# Minibinder design against an Acidobacteriota 2'-5' RNA ligase family protein

The target was a 2'-5' RNA ligase family protein from Acidobacteriota.

Target sequence: MQSPRYALVAYVKSAAGEFVENLRRELHPDLPHLAAHLTILPPRPLEGTEGSALQFLERICGEEEPFEVSLGAVETFIPVTPTVYIRVDGAASRMCELHRRLNIEKLAFEEEWPYIPHLTIVKMSAEQSAQKAFQIASERWASYAGSRRILLEKLTFVREDAHNHWLDLAPVRLGRRLVSRHA

Starting binder: SLSDDDHVMRLKGPDGEIDRDKVLNLLNKFLAKLNEEGRELVRELMDIVENTGKEGAAEYLEKVLKKFDKLPENRHIMLIKHMIERMIKKAKQ

All structures and effects described here came from computational predictions, and none was measured.

## The N-terminal loop and the helical contacts

The first mutant, Asp4Ile, replaced a binder loop residue that grazed the target's Lys123 and Asn164. The model suggested that it left affinity lower than in the starting design, the initial baseline. No reliable binding arrangement emerged, and the faint original contacts did not explain why.

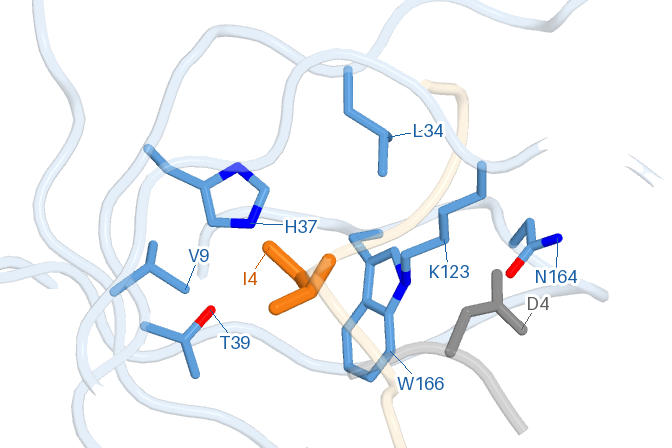
Asp4Ile overlaid on the baseline pose near target Lys123 and Asn164, with the old side chain gray, the new one orange and target residues blue. Throughout, dashed lines are the polar contacts of just the one model drawn; the text counts only contacts that most of the models share.

Lys29Gln + Arg75Glu altered two helices. Lys29, in helix 1, rested on the target's Pro79. Arg75, in helix 4, formed a salt bridge with the target's Glu75 and a hydrogen bond to its Thr76 backbone. For predicted binding, the pair was neutral, and the baseline stayed. Gln29 still lay against Pro79, while the binder's new glutamate paired with the target's Arg87 and touched Ile116. One salt bridge may simply have replaced another.

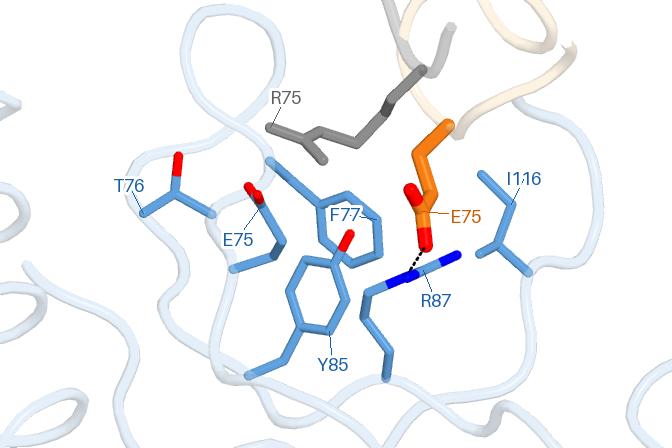
Arg75Glu with target Glu75, Thr76, Arg87 and Ile116.

Ser3Trp + Leu26Trp replaced a loop serine that brushed the target's Thr120 and Lys123, and a helix 1 leucine seated on its Pro79 and Trp113. This variant was predicted to be far less able to bind, and the binder could not be placed with confidence. Crowding at position 26 was plausible, but either tryptophan could have been responsible.

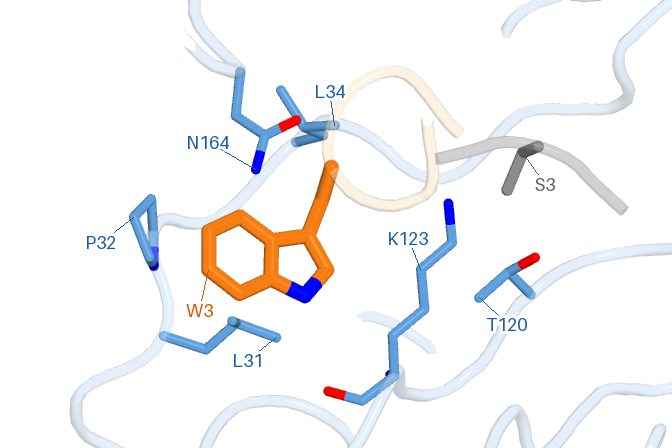
Ser3Trp overlaid on the baseline pose near target Thr120 and Lys123.

In His7Gly + Lys29Arg, the original loop histidine lay against the target's Pro82 and the lysine against Pro79. The model suggested that affinity remained about where it was, so the baseline was unchanged. Gly7 made only glancing contacts, whereas Arg29 kept Pro79 and added a salt bridge to the target's Glu127. A loss and a gain may have cancelled.

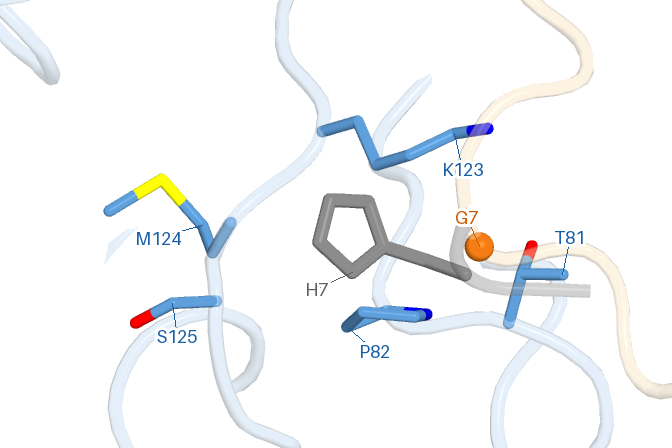
His7Gly with target Thr81, Pro82 and Lys123.

Asp6Glu lengthened a loop side chain that touched and hydrogen-bonded to the target's His163. For predicted binding, the substitution was beneficial, and this mutant became the baseline. Glu6 itself had no lasting target contact. Elsewhere, the binder's Arg75 traded its Thr76 hydrogen bond for one to Tyr85 and touched Ile116, and its His76 bonded to the target's Ile78 backbone. The benefit was probably indirect.

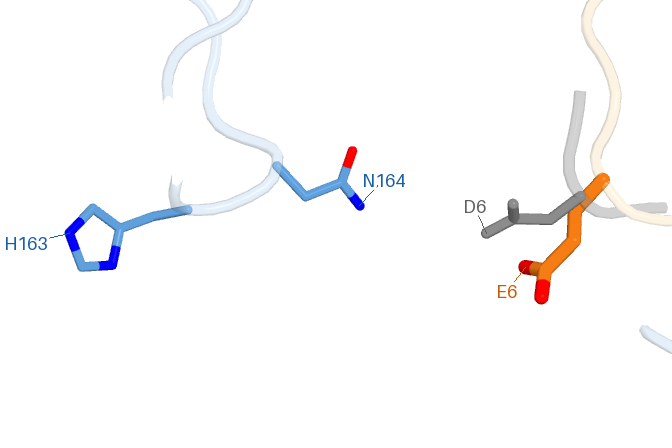
Asp6Glu with target His163 and Asn164.

## The loop along target Val80, Glu112 and Trp113

Leu2His changed a residue that, in the new baseline, nestled against the target's Phe77, Val80 and Trp113. The variant was predicted to be much less able to bind. His2 lay elsewhere, skimming the target's Arg5, His37, Lys123 and Trp166, and the salt bridge from binder Arg10 to target Glu112 disappeared. A more polar ring probably suited the hydrophobic patch poorly.

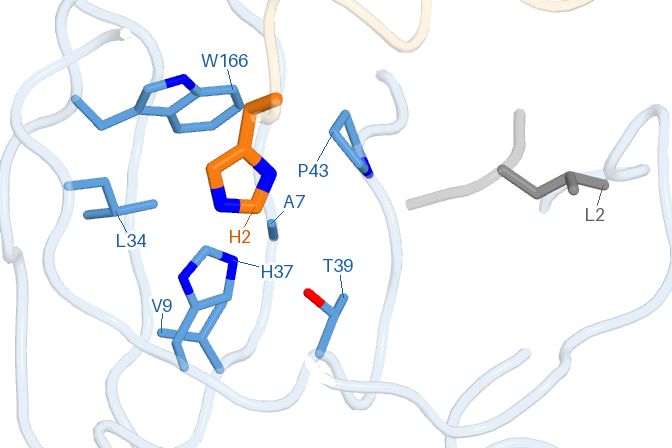
Leu2His near target His37 and Trp166, with the old binder overlaid on the new pose.

Arg10Tyr + Leu11Tyr involved the loop beside the target's Glu112. Arg10 made a salt bridge to that glutamate, while Leu11 hydrogen-bonded to it through the binder's backbone and leaned on the target's Trp113. The model suggested lower affinity than before. The binder shifted, leaving Tyr10 on Val80 and Tyr11 hardly reaching Glu112. Binder Lys12 took over the salt bridge, apparently without making up for the lost loop contacts.

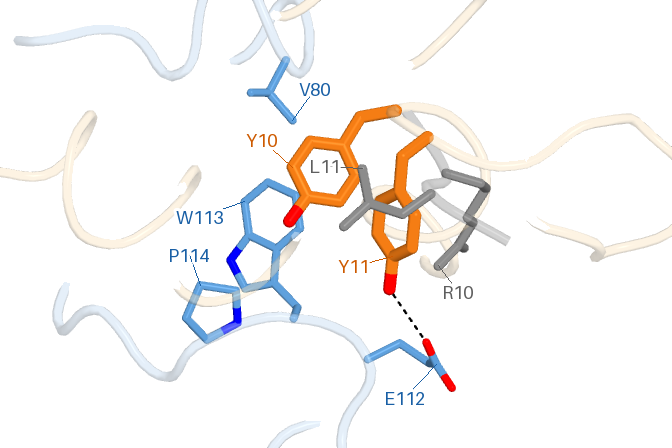
Arg10Tyr + Leu11Tyr with target Val80, Glu112 and Trp113.

Ser3Ala + Arg86His replaced two hydrogen-bond donors. Ser3 now bonded to the target's backbone at Glu112 and Trp113. Arg86, in helix 4, also bonded to the Glu112 backbone and paired with the target's Glu110. For predicted binding, the combination was severely detrimental, and no dependable complex was obtained. Alanine has no hydroxyl and histidine lacks arginine's reach, so either could have loosened the hold on this target loop.

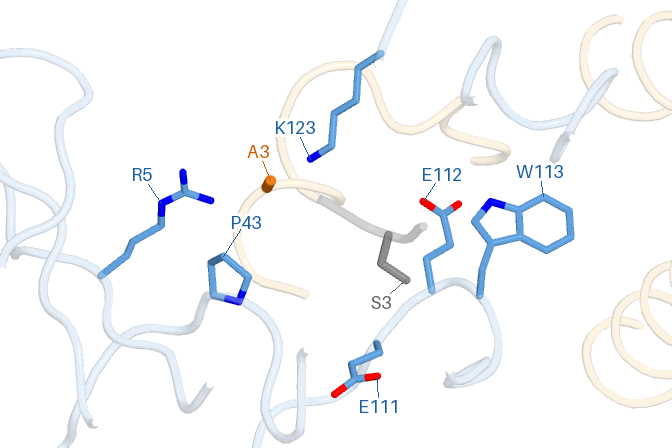
Ser3Ala overlaid on the baseline pose near target Glu112 and Trp113.

## Helix 1 and the loop before it

Lys33Tyr replaced a helix 1 lysine that lay against the target's Ile78. The variant was predicted to be better able to bind and became the baseline. Tyr33 covered both Ile78 and Pro79, although binder Arg86 lost its salt bridge to target Glu110. A flat aromatic ring probably buried this nonpolar ridge better than a flexible lysine did.

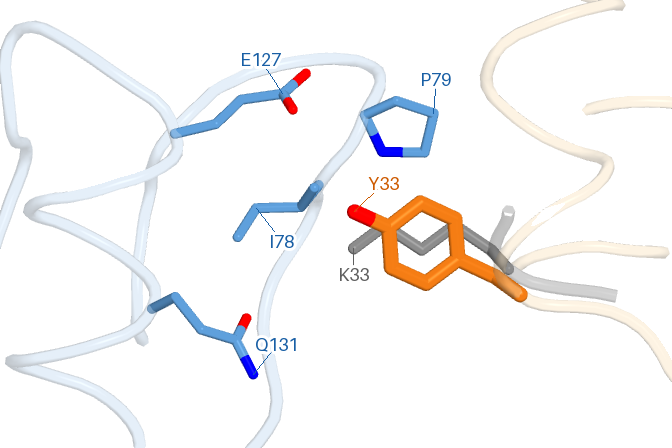
Lys33Tyr with target Ile78, Pro79, Glu127 and Gln131.

Leu2Pro altered the leucine that now touched the target's Phe77, Val80, Thr81, Trp113 and Ile116. The model suggested that it lowered affinity. Pro2 found no stable partner, and hydrogen bonds from binder Ser3 and Asp5 to the target vanished. Proline's short reach and constrained backbone may have unsettled the neighboring residues too.

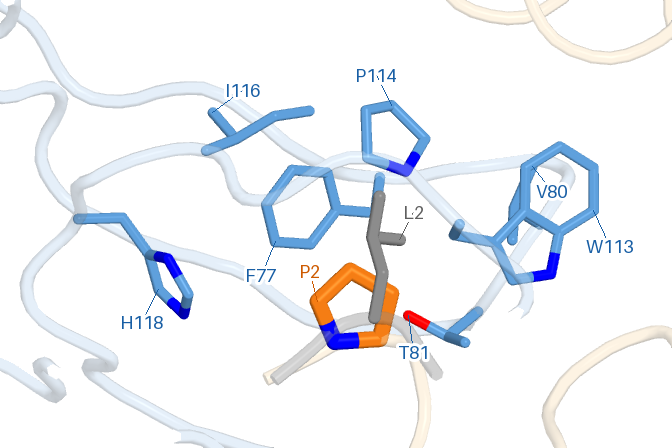
Leu2Pro with target Phe77, Val80, Trp113 and Ile116.

Leu2Arg + Arg10Ala replaced the same leucine, along with the arginine paired with the target's Glu112. For predicted binding, this was strongly detrimental. The binder moved, Arg2 settled against the target's His37 and Trp166, and Ala10 scarcely reached Glu112. Losing the hydrophobic contact and losing the salt bridge could both have contributed.

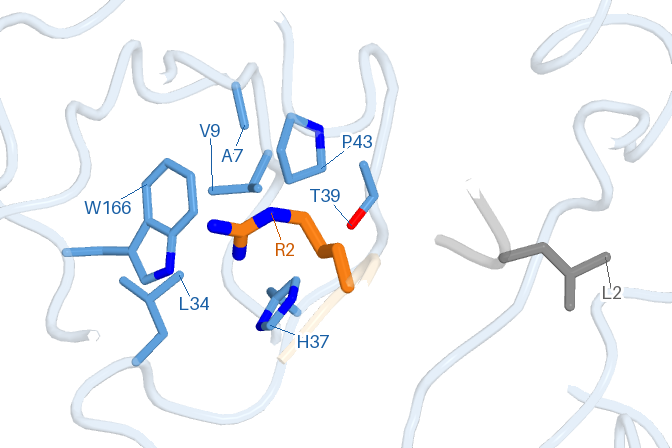
Leu2Arg near target His37 and Trp166, with the old binder overlaid on the new pose.

In Asp5Ser + Leu11Tyr, the original aspartate hydrogen-bonded to the target's Thr81 and Thr83, and the leucine contacted Glu112 and Trp113. This variant was predicted to be less able to bind. Tyr11 kept both partners and added a hydrogen bond, but Ser5 lost the threonines and binder Leu2 left Phe77 and Trp113. The shorter serine may have released the N-terminus, though Tyr11 could not be cleared, having now appeared in two poorer mutants.

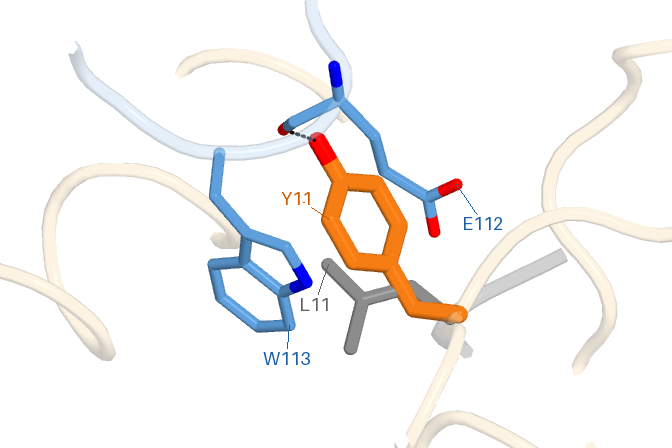
Leu11Tyr with target Glu112 and Trp113.

Val8Tyr enlarged a loop residue that sat on the target's Val80 and Thr81. The model suggested that affinity fell. The binder shifted, Tyr8 retained only a faint contact with Thr81, and binder Leu2 again left Phe77 and Trp113. The ring was probably too large for the place valine had occupied.

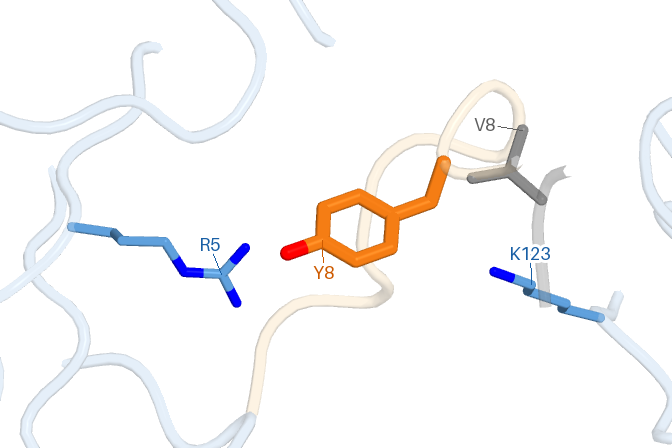
Val8Tyr near target Arg5 and Lys123, with the old binder overlaid on the new pose.

Lys22Arg + Lys29Arg changed two helix 1 lysines, the first without a regular target contact and the second resting on the target's Pro79. For predicted binding, the pair was beneficial, and it was carried forward as the baseline. Arg22 still had no steady partner, while Arg29 kept Pro79 and again reached the target's Glu127. That salt bridge was an attractive explanation, but Lys29Arg was never tested alone.

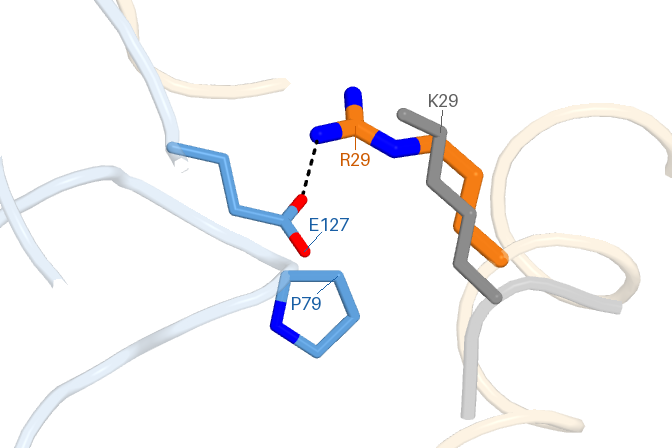
Lys29Arg with target Pro79 and Glu127.

## The N-terminus and helix 4

Leu2Ala + Leu79Val shortened two leucines. In this baseline Leu2 no longer held a steady target contact, while Leu79, in helix 4, lay on the target's Trp113 and Pro114. The variant was predicted to be less able to bind. Val79 kept both contacts and added Val80, Ala2 grazed the target's Trp166, and binder Asp5 lost its bonds to Thr81 and Thr83. Either a looser helix fit or a disturbed N-terminus could have been the cause.

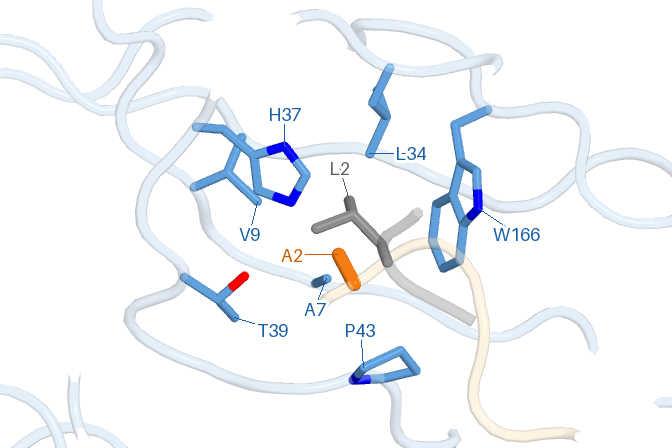
Leu2Ala with target His37 and Trp166.

Leu2Pro was then tried on this baseline, where the leucine lacked a consistent partner. The model suggested much lower affinity than before. The binder shifted, Pro2 met the target's Asn164, and Asp5 again lost the target's threonines. Leucine's own contacts could not explain this, which hinted that it also shaped the loop.

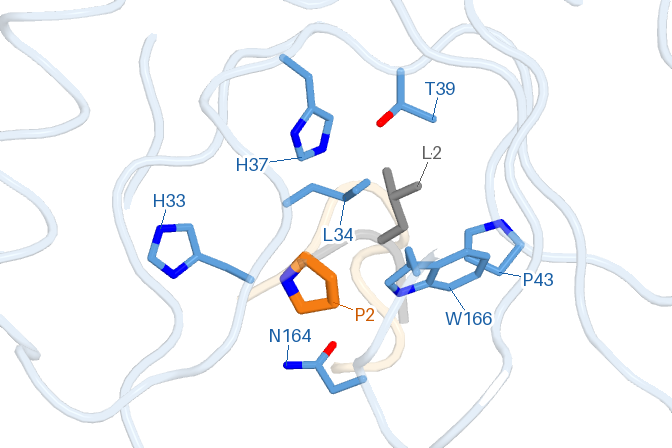
Leu2Pro with target His37, Asn164 and Trp166.

In Met9Gln + Arg75Val, the original loop methionine touched the target's Val80 and made backbone hydrogen bonds to Val80 and Trp113. The helix 4 arginine bonded to the target's Tyr85 and touched Ile116. For predicted binding, the combination was beneficial, and it became the baseline. Gln9 preserved methionine's contacts, and Val75 sat against the target's Phe77. A compact nonpolar side chain may have suited that ring, although the two substitutions were not separated.

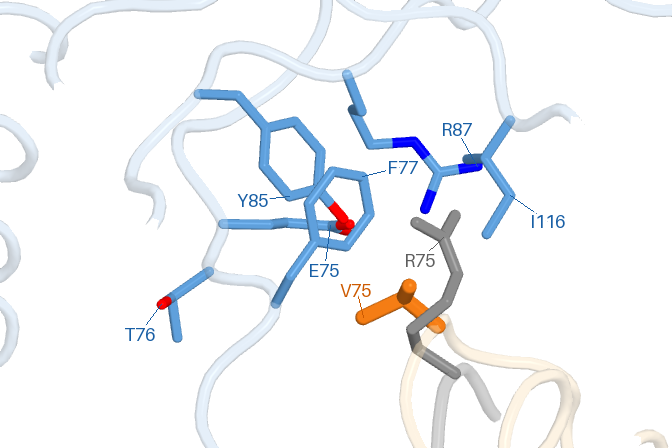
Arg75Val with target Phe77, Tyr85 and Ile116.

Glu6Lys reversed the charge of a loop residue with no persistent target contact. The variant was predicted to be about as able to bind, and the baseline was retained. Lys6 also had no steady partner, so charge here probably mattered little.

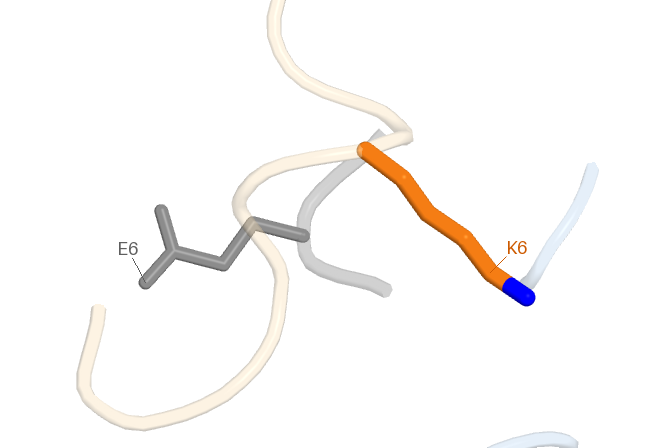
Glu6Lys, with the old binder overlaid on the new pose and no target residue near enough to draw.

## The interface as a whole

The best design carried Asp6Glu + Met9Gln + Lys22Arg + Lys29Arg + Lys33Tyr + Arg75Val. It was predicted to bind far better than the starting design, and its interface was modelled with confidence.

Final binder: SLSDDEHVQRLKGPDGEIDRDRVLNLLNRFLAYLNEEGRELVRELMDIVENTGKEGAAEYLEKVLKKFDKLPENVHIMLIKHMIERMIKKAKQ

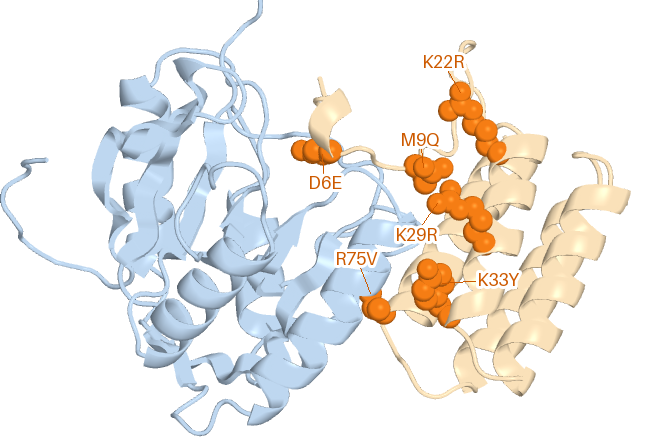
The final complex, with the target pale blue, the binder pale orange and side chains that differ from the start as orange spheres.

The predictions favored a binder that covered two target loops, one running from Phe77 to Pro82 and the other from Glu112 to Ile116. Binder Leu11, Leu26, Phe30, Met78, Leu79 and Met83 supplied nonpolar surface against the target's Pro79, Val80, Trp113 and Ile116, though none was varied alone. Backbone hydrogen bonds at binder positions 9 and 11 fastened the loop, while His76 bonded to the target's Ile78 backbone and His82 and Arg86 to that of Glu112.

At the rim, the predictions favored an aromatic residue at position 33, where tyrosine covered the target's Ile78 and Pro79 and, in the final complex, hydrogen-bonded to Glu127 and Gln131. With less certainty, they favored arginine at 29 to reach Glu127 and a small hydrophobic residue at 75 beside Phe77. Position 6 did better with glutamate than aspartate and also accepted lysine.

The predictions argued against replacing Leu2, even where it had no steady contact, and against isoleucine at 4 or tyrosine at 8. Evidence from paired substitutions also advised caution with bulky rings at 11 and 26, and with removing the polar side chains of Ser3, Asp5, Arg10 and Arg86.